The target is a DUF2789 domain-containing protein.

Target sequence: MFEPQPTLELLFEQLGLDASEEAIDQFIKTHQLPADVALHQADFWTTGQRQFLESHWEKDDDWAIVVDELNQQLHVDSSPEV

Starting antibody Fv: VH: EVQLVQSGAEVKKPGESLKISCKGSGYSLNYRWLGWVRQMPGKGLEWMGDILPYGSKTTYSEKFKVQVTISADKSISTAYLQWSSLKASDTAMYYCARLKSLSLTYTGYLLDYWGQGTLVTVSS VL: DIVMTQTPLSLSVTPGQPASISCRSSQSLVASDGDSYLHWYLQKPGQSPQLLIYKVSKRKSGVPDRFSGSGSGTDFTLKISRVEAEDVGVYYCSQVNYGSRTFGQGTKVEIK

The two are predicted to dock like this:
């Protein structure tokens, strides 16, 4: 049985967050990080959310690709051209 | 399977417009930075700019920001590189490439998957 | 802009012999997290570039261990311990600093 590939929506579900398109958009807009603040170290995560993000990134598993998607989305405002 | 498939080779005359494409499959193109790289004949690689399709954010190298437009169509997972008026000096191979973070900060991106390239030839 | 300077620009190597490529940056590549984001790409003839080494010394999965990277600060080296025919191509060092990225001029490696 093939497991489905993780998506950003599935990541939000795993983190216990509202995974509607509108909620994801709002989360991204309101949770922008400074360039030097790591995604998993942001203050707004619970301990369990932080552990999920960090562990999958460190394992470089199928979730790591999606964790990177969230990372890139939350660092848009800190890019040089913003 | 991650793939970046670029549009076919182009032969154009100076002054003509052109829009070349890079279609992503096997991953979520819309949520990741994608970059464009130029390689002039017999020359090295030059970064042109990047796009993050979700939110329509772009960054340009200073050299290229008035030369080209980078855009995307999220509904078909496709990024574009566009000229309004081509010059002979635009003759080059153009690559799209996916950016991958090496840390969960803004710094440390690398180009982990590359398209096959689009050869653009501009001659009278 | 950070300028990346590669030497030599061209190498002819007898198969089985070592090769070494130098890359120098115009300023330190050490990021705020202490890592240096210096990468090496290989463009084989007729192909797109492909990642070889990242963060100075880390090999991408599937890259043979005859490739090694080293260096710090502004001086970096790519070594091929025994050059094979499949290693022919142009090697580029690359840096990323706050969203900007630049490449070295490239080093063409050929088999003699």
């Amino acid at each position: 049985m093939f497991e489905p590939q993780p998506t950003l929506e599935l990541l939000f579900e795993q983190l216990g967050l509202d995974a509607s398109e509108e909620a994801i958009d709002q989360f991204i807009k309101t949770h922008q990080l400074p360039a030097d603040v790591a995604l998993h170290q942001a203050d707004f995560w619970t301990t369990g959310q932080r552990q999920f993000l960090e562990s999958h990134w460190e394992k470089d598993d199928d979730w790591a690709i999606v964790v990177d998607e969230l990372n890139q989305q939350l660092h848009v405002d800190s890019s040089p051209e913003v | 399977e991650v793939q970046l498939v670029q549009s076919g080779a182009e032969v154009k005359k100076p002054g003509e417009s052109l829009k070349i494409s890079c279609k992503g499959s096997g991953y979520s193109l819309n949520y990741r930075w994608l970059g464009w790289v130029r390689q002039m004949p017999g020359k090295g690689l030059e970064w042109m700019g990047d796009i993050l399709p979700y939110g329509s954010k772009t960054t340009y190298s200073e050299k290229f920001k008035v030369q080209v437009t980078i855009s995307a169509d999220k509904s078909i997972s496709t990024a574009y590189l566009q000229w309004s008026s081509l010059k002979a000096s635009d003759t080059a191979m153009y690559y799209c490439a996916r950016l991958k973070s090496l840390s969960l900060t803004y710094t440390g991106y690398l180009l982990d998957y590359w398209g096959q390239g689009t050869l653009v030839t501009v001659s009278s | 802009d950070i300028v990346m300077t590669q030497t030599p620009l061209s190498l002819s190597v007898t198969p089985g012999q070592p090769a070494s490529i130098s890359c120098r940056s115009s300023q330190s590549l050490v990021a705020s997290d202490g890592d240096s984001y210096l990468h090496w790409y290989l463009q084989k003839p007729g192909q797109s570039p492909q990642l070889l080494i990242y963060k100075v010394s880390k090999r991408k999965s599937g890259v043979p261990d005859r490739f090694s990277g080293s260096g710090s600060g502004t001086d970096f080296t790519l070594k091929i311990s025994r050059v094979e025919a499949e290693d022919v191509g142009v090697y580029y060092c690359s840096q990323v600093n706050y969203g900007s990225r630049t490449f070295g001029q490239g080093t063409k490696v050929e088999i003699k």

The structures and binding effects described here may be plausible, but all are computed rather than measured.

## Step 1: Two tyrosines

We begin with H:Tyr31→Phe/H:Tyr106→Gly, which is predicted to stabilize the complex and becomes our incumbent, the design to build on. (H: and L: mark the heavy and light chains, each numbered sequentially; unprefixed residues are the target's.)

In CDR-H1, H:Phe31 still rests against Leu8, Glu69 and Gln73, though here without the backbone hydrogen bond to Gln73. In CDR-H3, H:Gly106 gives up packing with Ala35, His75, Ser79 and Pro80 but keeps its backbone bond to Ala35. These losses don't explain the gain, and neither mutation can claim it alone.

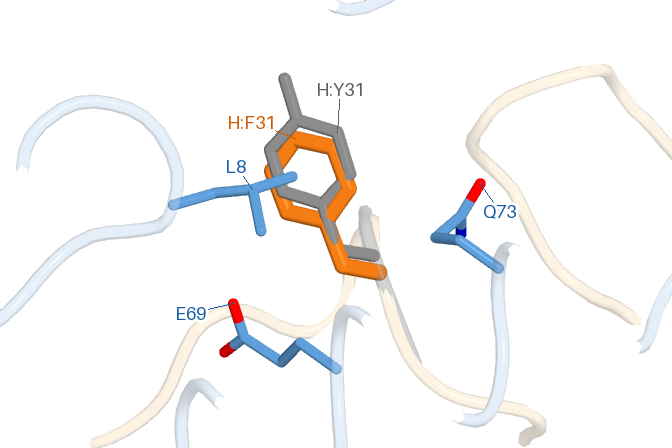
H:Tyr31→Phe, with the old side chain gray, the new one orange, and target residues Leu8, Glu69 and Gln73 blue. Only one of the repeated predictions is pictured each time, with dashes for its possible hydrogen bonds; only those that persist from model to model count as bonds in the text.

## Step 2: Branching in CDR-H3

Next, H:Ser101→Thr/H:Thr105→Ile is predicted to destabilize the complex, so the incumbent stays. H:Thr101 preserves serine's hydrogen bonds to Asp68 and Asn71 and adds packing against Trp57 and Asp68. H:Ile105 still touches Ala38 but loses the backbone bond to Asn71, which may be the cost.

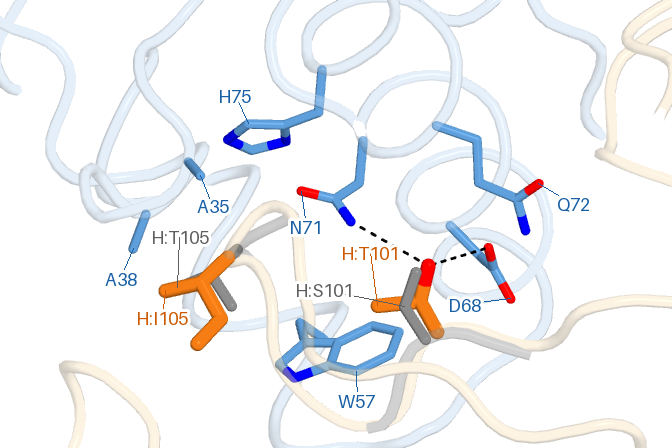
H:Ser101→Thr/H:Thr105→Ile beside Ala38, Trp57, Asp68 and Asn71.

## Step 3: Serines in CDR-L3

L:Val96→Ser/L:Gly99→Ser is predicted to stabilize the complex, and we carry both mutations forward. L:Ser99 settles against Pro80, which glycine only grazed, while position L:96 makes no lasting target contact before or after. The new packing may help, though an effect on loop shape is also possible.

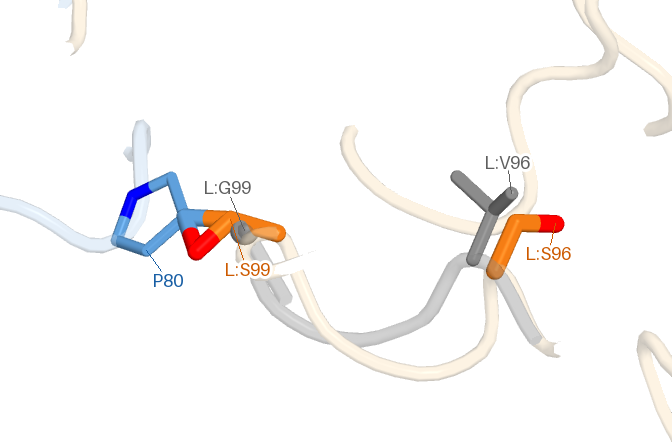
L:Val96→Ser/L:Gly99→Ser, shown with Pro80.

## Step 4: Arginine out, arginine in

With H:Arg32→Val/H:Ser101→Pro/H:Gly106→Arg, the prediction is a strongly destabilized complex, and we keep the incumbent. No reliable binding pose emerges, so we can only reason from the old contacts. Valine cannot reproduce the salt bridge from H:Arg32 to Asp68. Proline has neither the hydroxyl nor the backbone NH of H:Ser101, which bonds to Asp68 and Asn71. Arginine also adds bulk beside Ala35.

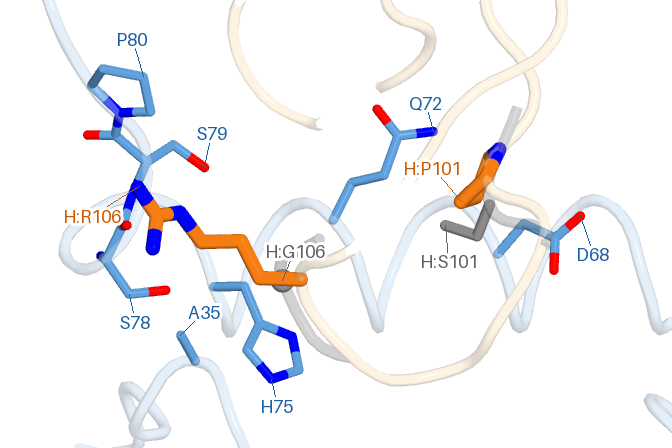
H:Ser101→Pro/H:Gly106→Arg with Ala35, Asp68, Gln72 and His75.

## Step 5: A hydroxyl and a proline

H:Phe31→Tyr/H:Ser101→Pro is predicted to destabilize the complex severely and is dropped. Again the antibody cannot be placed with confidence. Tyrosine sat against Leu8 and Glu69 in the starting design, as phenylalanine does now, so suspicion falls on the proline and the hydrogen bonds it cannot supply.

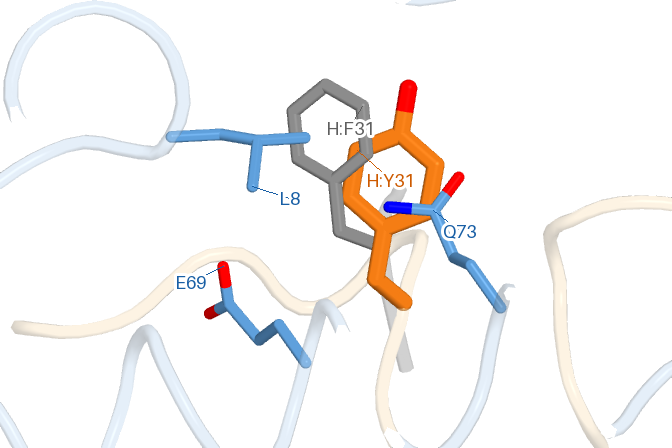
H:Phe31→Tyr beside Leu8, Glu69 and Gln73.

## Step 6: Rings in CDR-H1 and CDR-H3

A large destabilization is predicted for H:Arg32→Pro/H:Leu104→Phe, leaving the incumbent in place. H:Leu104 nestles among Leu39, His40, Trp57, Val67 and Asn71, with its backbone bonded to that of Leu39. Phenylalanine may be too bulky there, while proline removes the Asp68 salt bridge and could distort CDR-H1. There is no trustworthy pose to check either idea against.

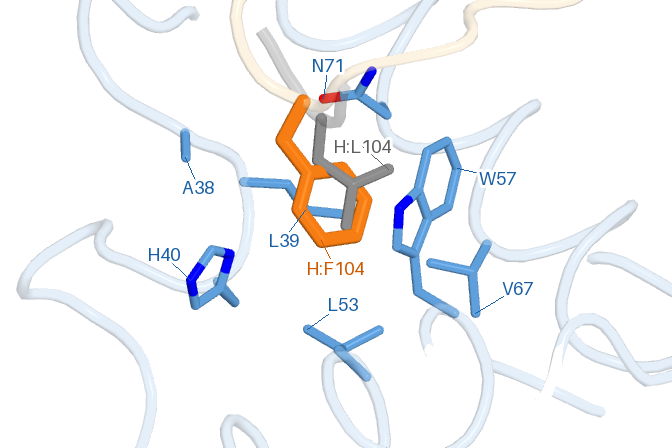
H:Leu104→Phe among Leu39, His40, Trp57, Val67 and Asn71.

## Step 7: The flanks of CDR-H3

H:Leu99→Gln/H:Tyr109→Ser is predicted to destabilize the complex and is set aside. H:Gln99 keeps leucine's backbone hydrogen bond to Gln72, but H:Ser109 no longer reaches that residue as the tyrosine ring did. The lost aromatic packing is a likely cause.

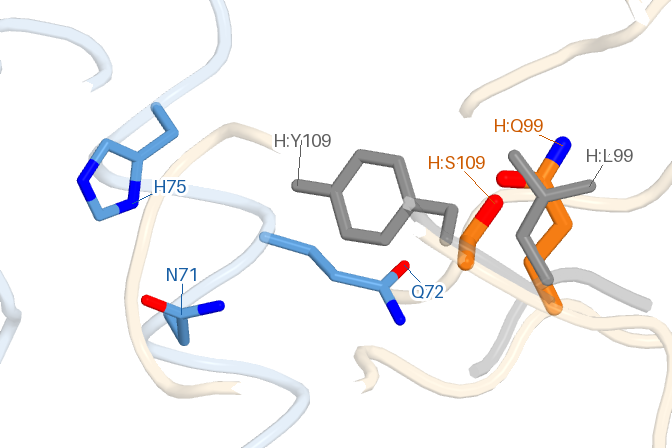
H:Leu99→Gln/H:Tyr109→Ser near Asn71, Gln72 and His75.

## Step 8: Across both chains

Now H:Arg32→Val/H:Ser101→Pro/L:Ser99→Asn is predicted to destabilize the complex greatly, and the incumbent holds. The pose is uncertain, so we cannot tell whether L:Asn99 would keep serine's contact with Pro80. As in step 4, the heavy-chain mutations remove side chains that grip Asp68, suggesting a shared cause.

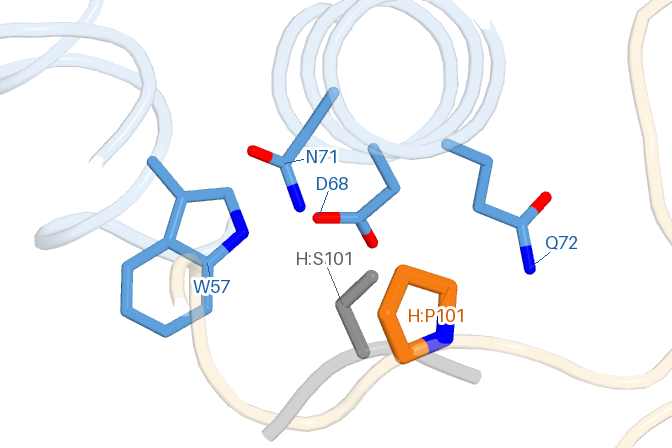
H:Ser101→Pro with Trp57, Asp68, Asn71 and Gln72.

## Step 9: CDR-H2 with CDR-H3

For H:Leu52→Asn/H:Tyr54→Glu/H:Ser101→Pro, the predicted destabilization is large, and we discard it. The antibody shifts on the target. H:Asn52 loses leucine's contact with Gln73, and H:Glu54 loses tyrosine's hydrogen bond to Asp25 and its packing with Asp25, Ile28 and Gln73. Asp25 may also repel the glutamate. H:Pro101 touches Asp68, but the hydrogen bonds to Asp68 and Asn71 are gone.

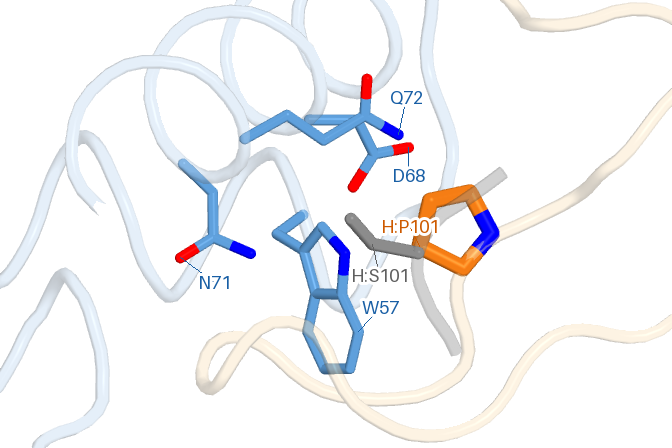
H:Ser101→Pro in the neighborhood of Trp57, Asp68, Asn71 and Gln72.

## Step 10: Two amides

H:Gly26→Gln/H:Leu52→Asn leaves predicted stability about the same, so the incumbent remains. Position H:26, in CDR-H1, stays off the target. H:Asn52 trades packing against Gln73 for a hydrogen bond to it, and H:Lys57 gains a bond to the Val76 backbone. This tolerance suggests that step 9 suffered mainly from its other mutations.

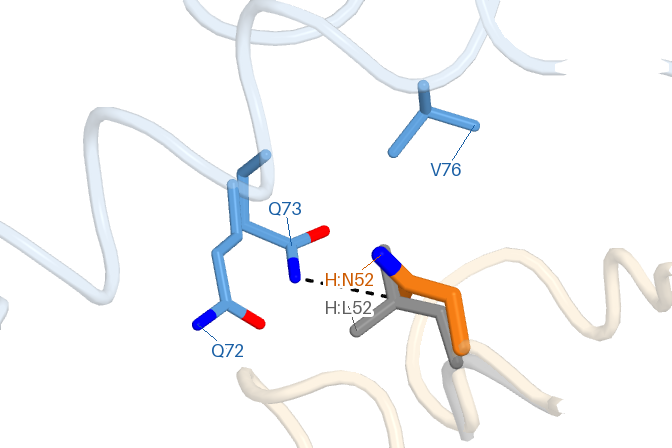
H:Leu52→Asn beside Gln72, Gln73 and Val76.

## Step 11: Moving a charge

H:Arg32→Leu/H:Thr107→Arg/L:Ala31→Asn is predicted to stabilize the complex and becomes the incumbent. H:Leu32 gives up the Asp68 salt bridge and the bond to the Ile65 backbone, lying instead along Ile65, Asp68, Glu69 and Gln72. Even charged helix residues offer carbon atoms to pack against.

In CDR-H3, where threonine only brushed Ala35, H:Arg107 leans on it and forms a salt bridge with Asp36. H:Arg98 also picks up Ile65, while position L:31, in CDR-L1, still has no steady contact. We cannot divide the credit, but the old salt bridge appears replaceable.

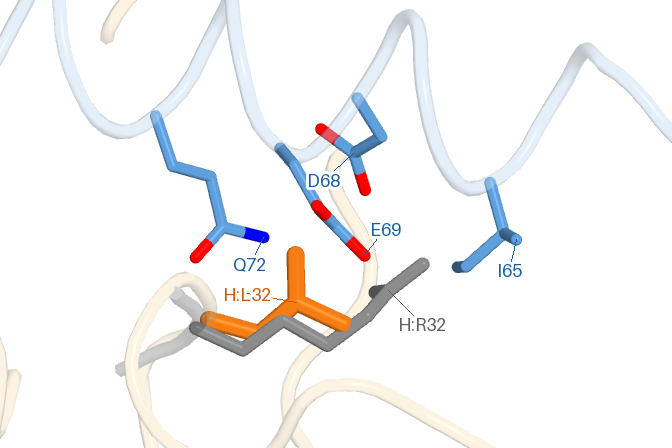
H:Arg32→Leu alongside Ile65, Asp68, Glu69 and Gln72.

## Step 12: Around Asp68 and Gln72

H:Leu32→Ile/H:Ser101→Pro/H:Tyr109→Lys is predicted to destabilize the complex sharply and goes no further. No dependable pose is found. Besides removing serine's hydrogen bonds, the mutations reshape the side chain lying along the helix and take the tyrosine ring away from Gln72. Proline is again the recurring suspect.

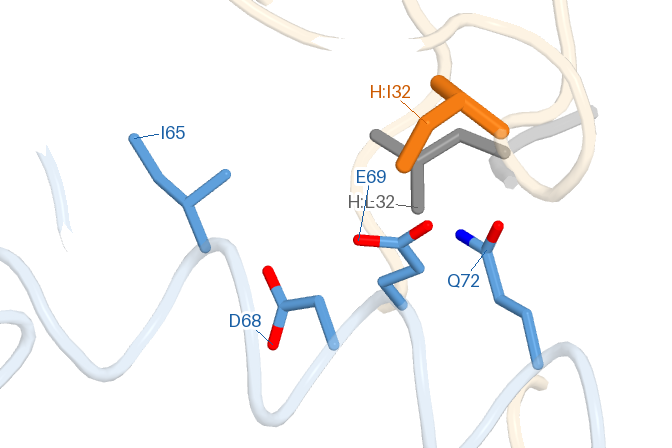
H:Leu32→Ile with Ile65, Asp68, Glu69 and Gln72.

## Step 13: Hydrophobic residues at the rim

With H:Ser28→Ile/H:Arg98→Leu, predicted stability is essentially unchanged, and we keep the incumbent. H:Ile28 loses a glancing contact with Glu69, and H:Leu98 lets go of Ile65. Meanwhile H:Tyr27 comes to rest on both target residues and hydrogen-bonds to Glu69, which may compensate.

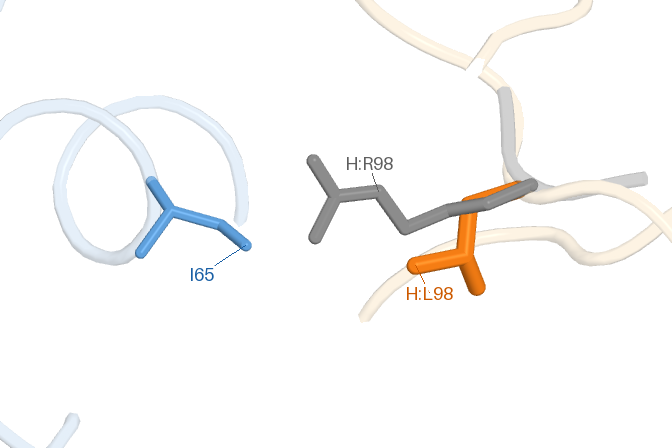
H:Arg98→Leu near Ile65.

## Step 14: Two leucines in CDR-H3

H:Leu102→Ile/H:Leu111→Met is predicted neither to stabilize nor to destabilize the complex appreciably, and is not adopted. Either side chain at H:102 merely skims Trp57, and neither at H:111 engages the target. H:Arg107 loses its packing with Ala35 at no evident net cost.

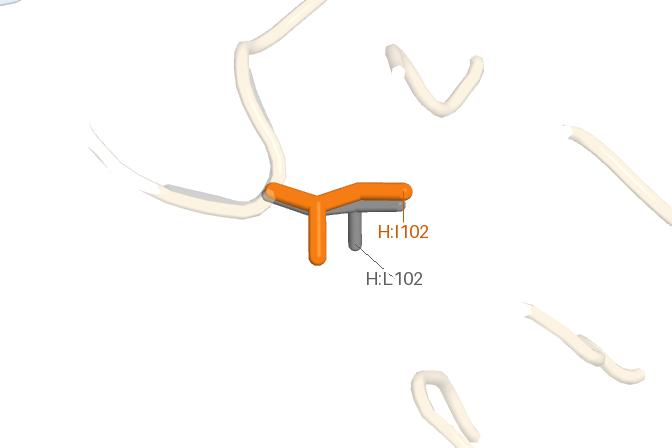
H:Leu102→Ile, with no target residue close enough to draw.

## Step 15: Redistributing bulk

Destabilization is predicted for H:Trp33→Thr/H:Gly106→Ile, so the incumbent stands. In CDR-H1, H:Thr33 retains the backbone bond to Gln72 but replaces ring packing with a side-chain hydrogen bond. H:Ile106 touches Ala35, His75 and Ser79, yet loses the backbone bond to Ala35 that both glycine and tyrosine made. H:Phe31 also slips off Leu8 and Gln73. The new contacts apparently do not repay these losses.

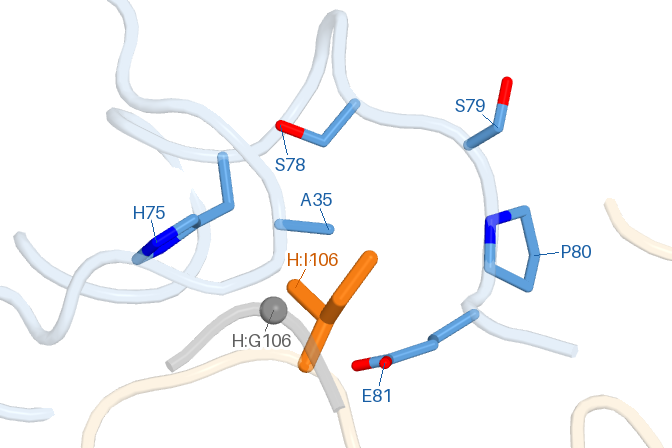
H:Gly106→Ile among Ala35, His75, Ser79 and Pro80.

## Step 16: Smaller side chains

H:Phe31→Asn/H:Arg98→Gly is predicted to destabilize the complex strongly and is rejected. H:Asn31 hardly reaches Glu69, whereas phenylalanine spanned Leu8, Glu69 and Gln73, and H:Gly98 loses Ile65. The antibody moves, pulling H:Leu32 off Ile65, Asp68 and Glu69. Since step 13 tolerated leucine at H:98, the missing ring or glycine's flexibility seems a likelier cause than the missing charge.

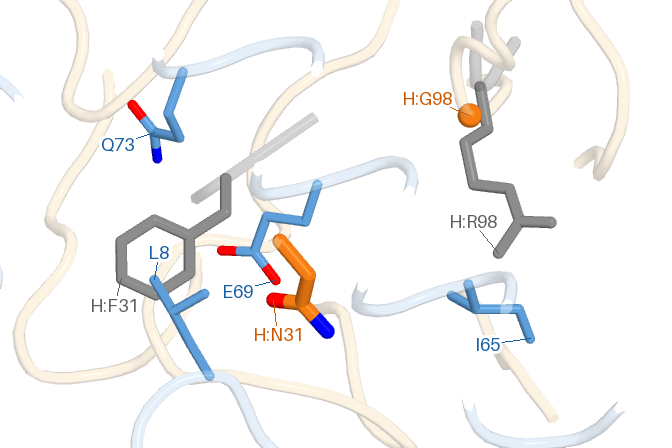
H:Phe31→Asn/H:Arg98→Gly with Leu8, Ile65, Glu69 and Gln73.

## What this target wants

The best design is the incumbent from step 11, which combines the mutations of steps 1, 3 and 11. It is predicted to form a far more stable complex than the starting antibody, and its modelled interface is confident.

Final sequence: VH: EVQLVQSGAEVKKPGESLKISCKGSGYSLNFLWLGWVRQMPGKGLEWMGDILPYGSKTTYSEKFKVQVTISADKSISTAYLQWSSLKASDTAMYYCARLKSLSLTGRGYLLDYWGQGTLVTVSS VL: DIVMTQTPLSLSVTPGQPASISCRSSQSLVNSDGDSYLHWYLQKPGQSPQLLIYKVSKRKSGVPDRFSGSGSGTDFTLKISRVEAEDVGVYYCSQSNYSSRTFGQGTKVEIK

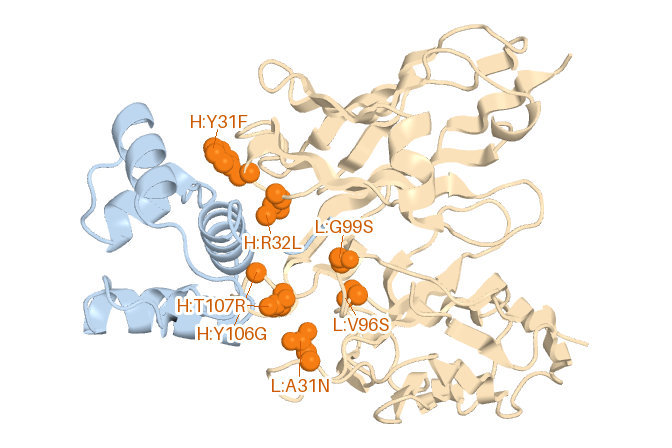
The whole final complex, with the target pale blue, the antibody pale orange and the side chains that differ from the start as orange spheres.

The predictions favor a binder that covers the target helix from Ile65 to Gln73, mainly with its heavy chain. That means aromatic rings at H:31, against Leu8, Glu69 and Gln73, and at H:33 and H:109, against Gln72. Leucine suits H:32, and tyrosine at H:54 reaches across to Asp25 and Ile28.

In CDR-H3, they favor a small hydroxyl side chain at H:101 for Asp68 and Asn71, leucine at H:104 beside Leu39 and Trp57, and threonine at H:105 with its backbone bonded to Asn71. Glycine at H:106 preserves the bond to Ala35, and arginine at H:107 pairs with Asp36. The light chain adds serine at L:99 against Pro80. Positions H:26, H:28, H:52, H:102 and H:111 appear more forgiving.

Above all, the predictions argue against proline at H:101, since every design carrying it fares far worse. They also caution against proline at H:32, glycine at H:98, an acid facing Asp25, extra bulk at H:104, and small polar replacements for the rings on the helix. Because mutations always came in groups, each of these single-position preferences remains an inference.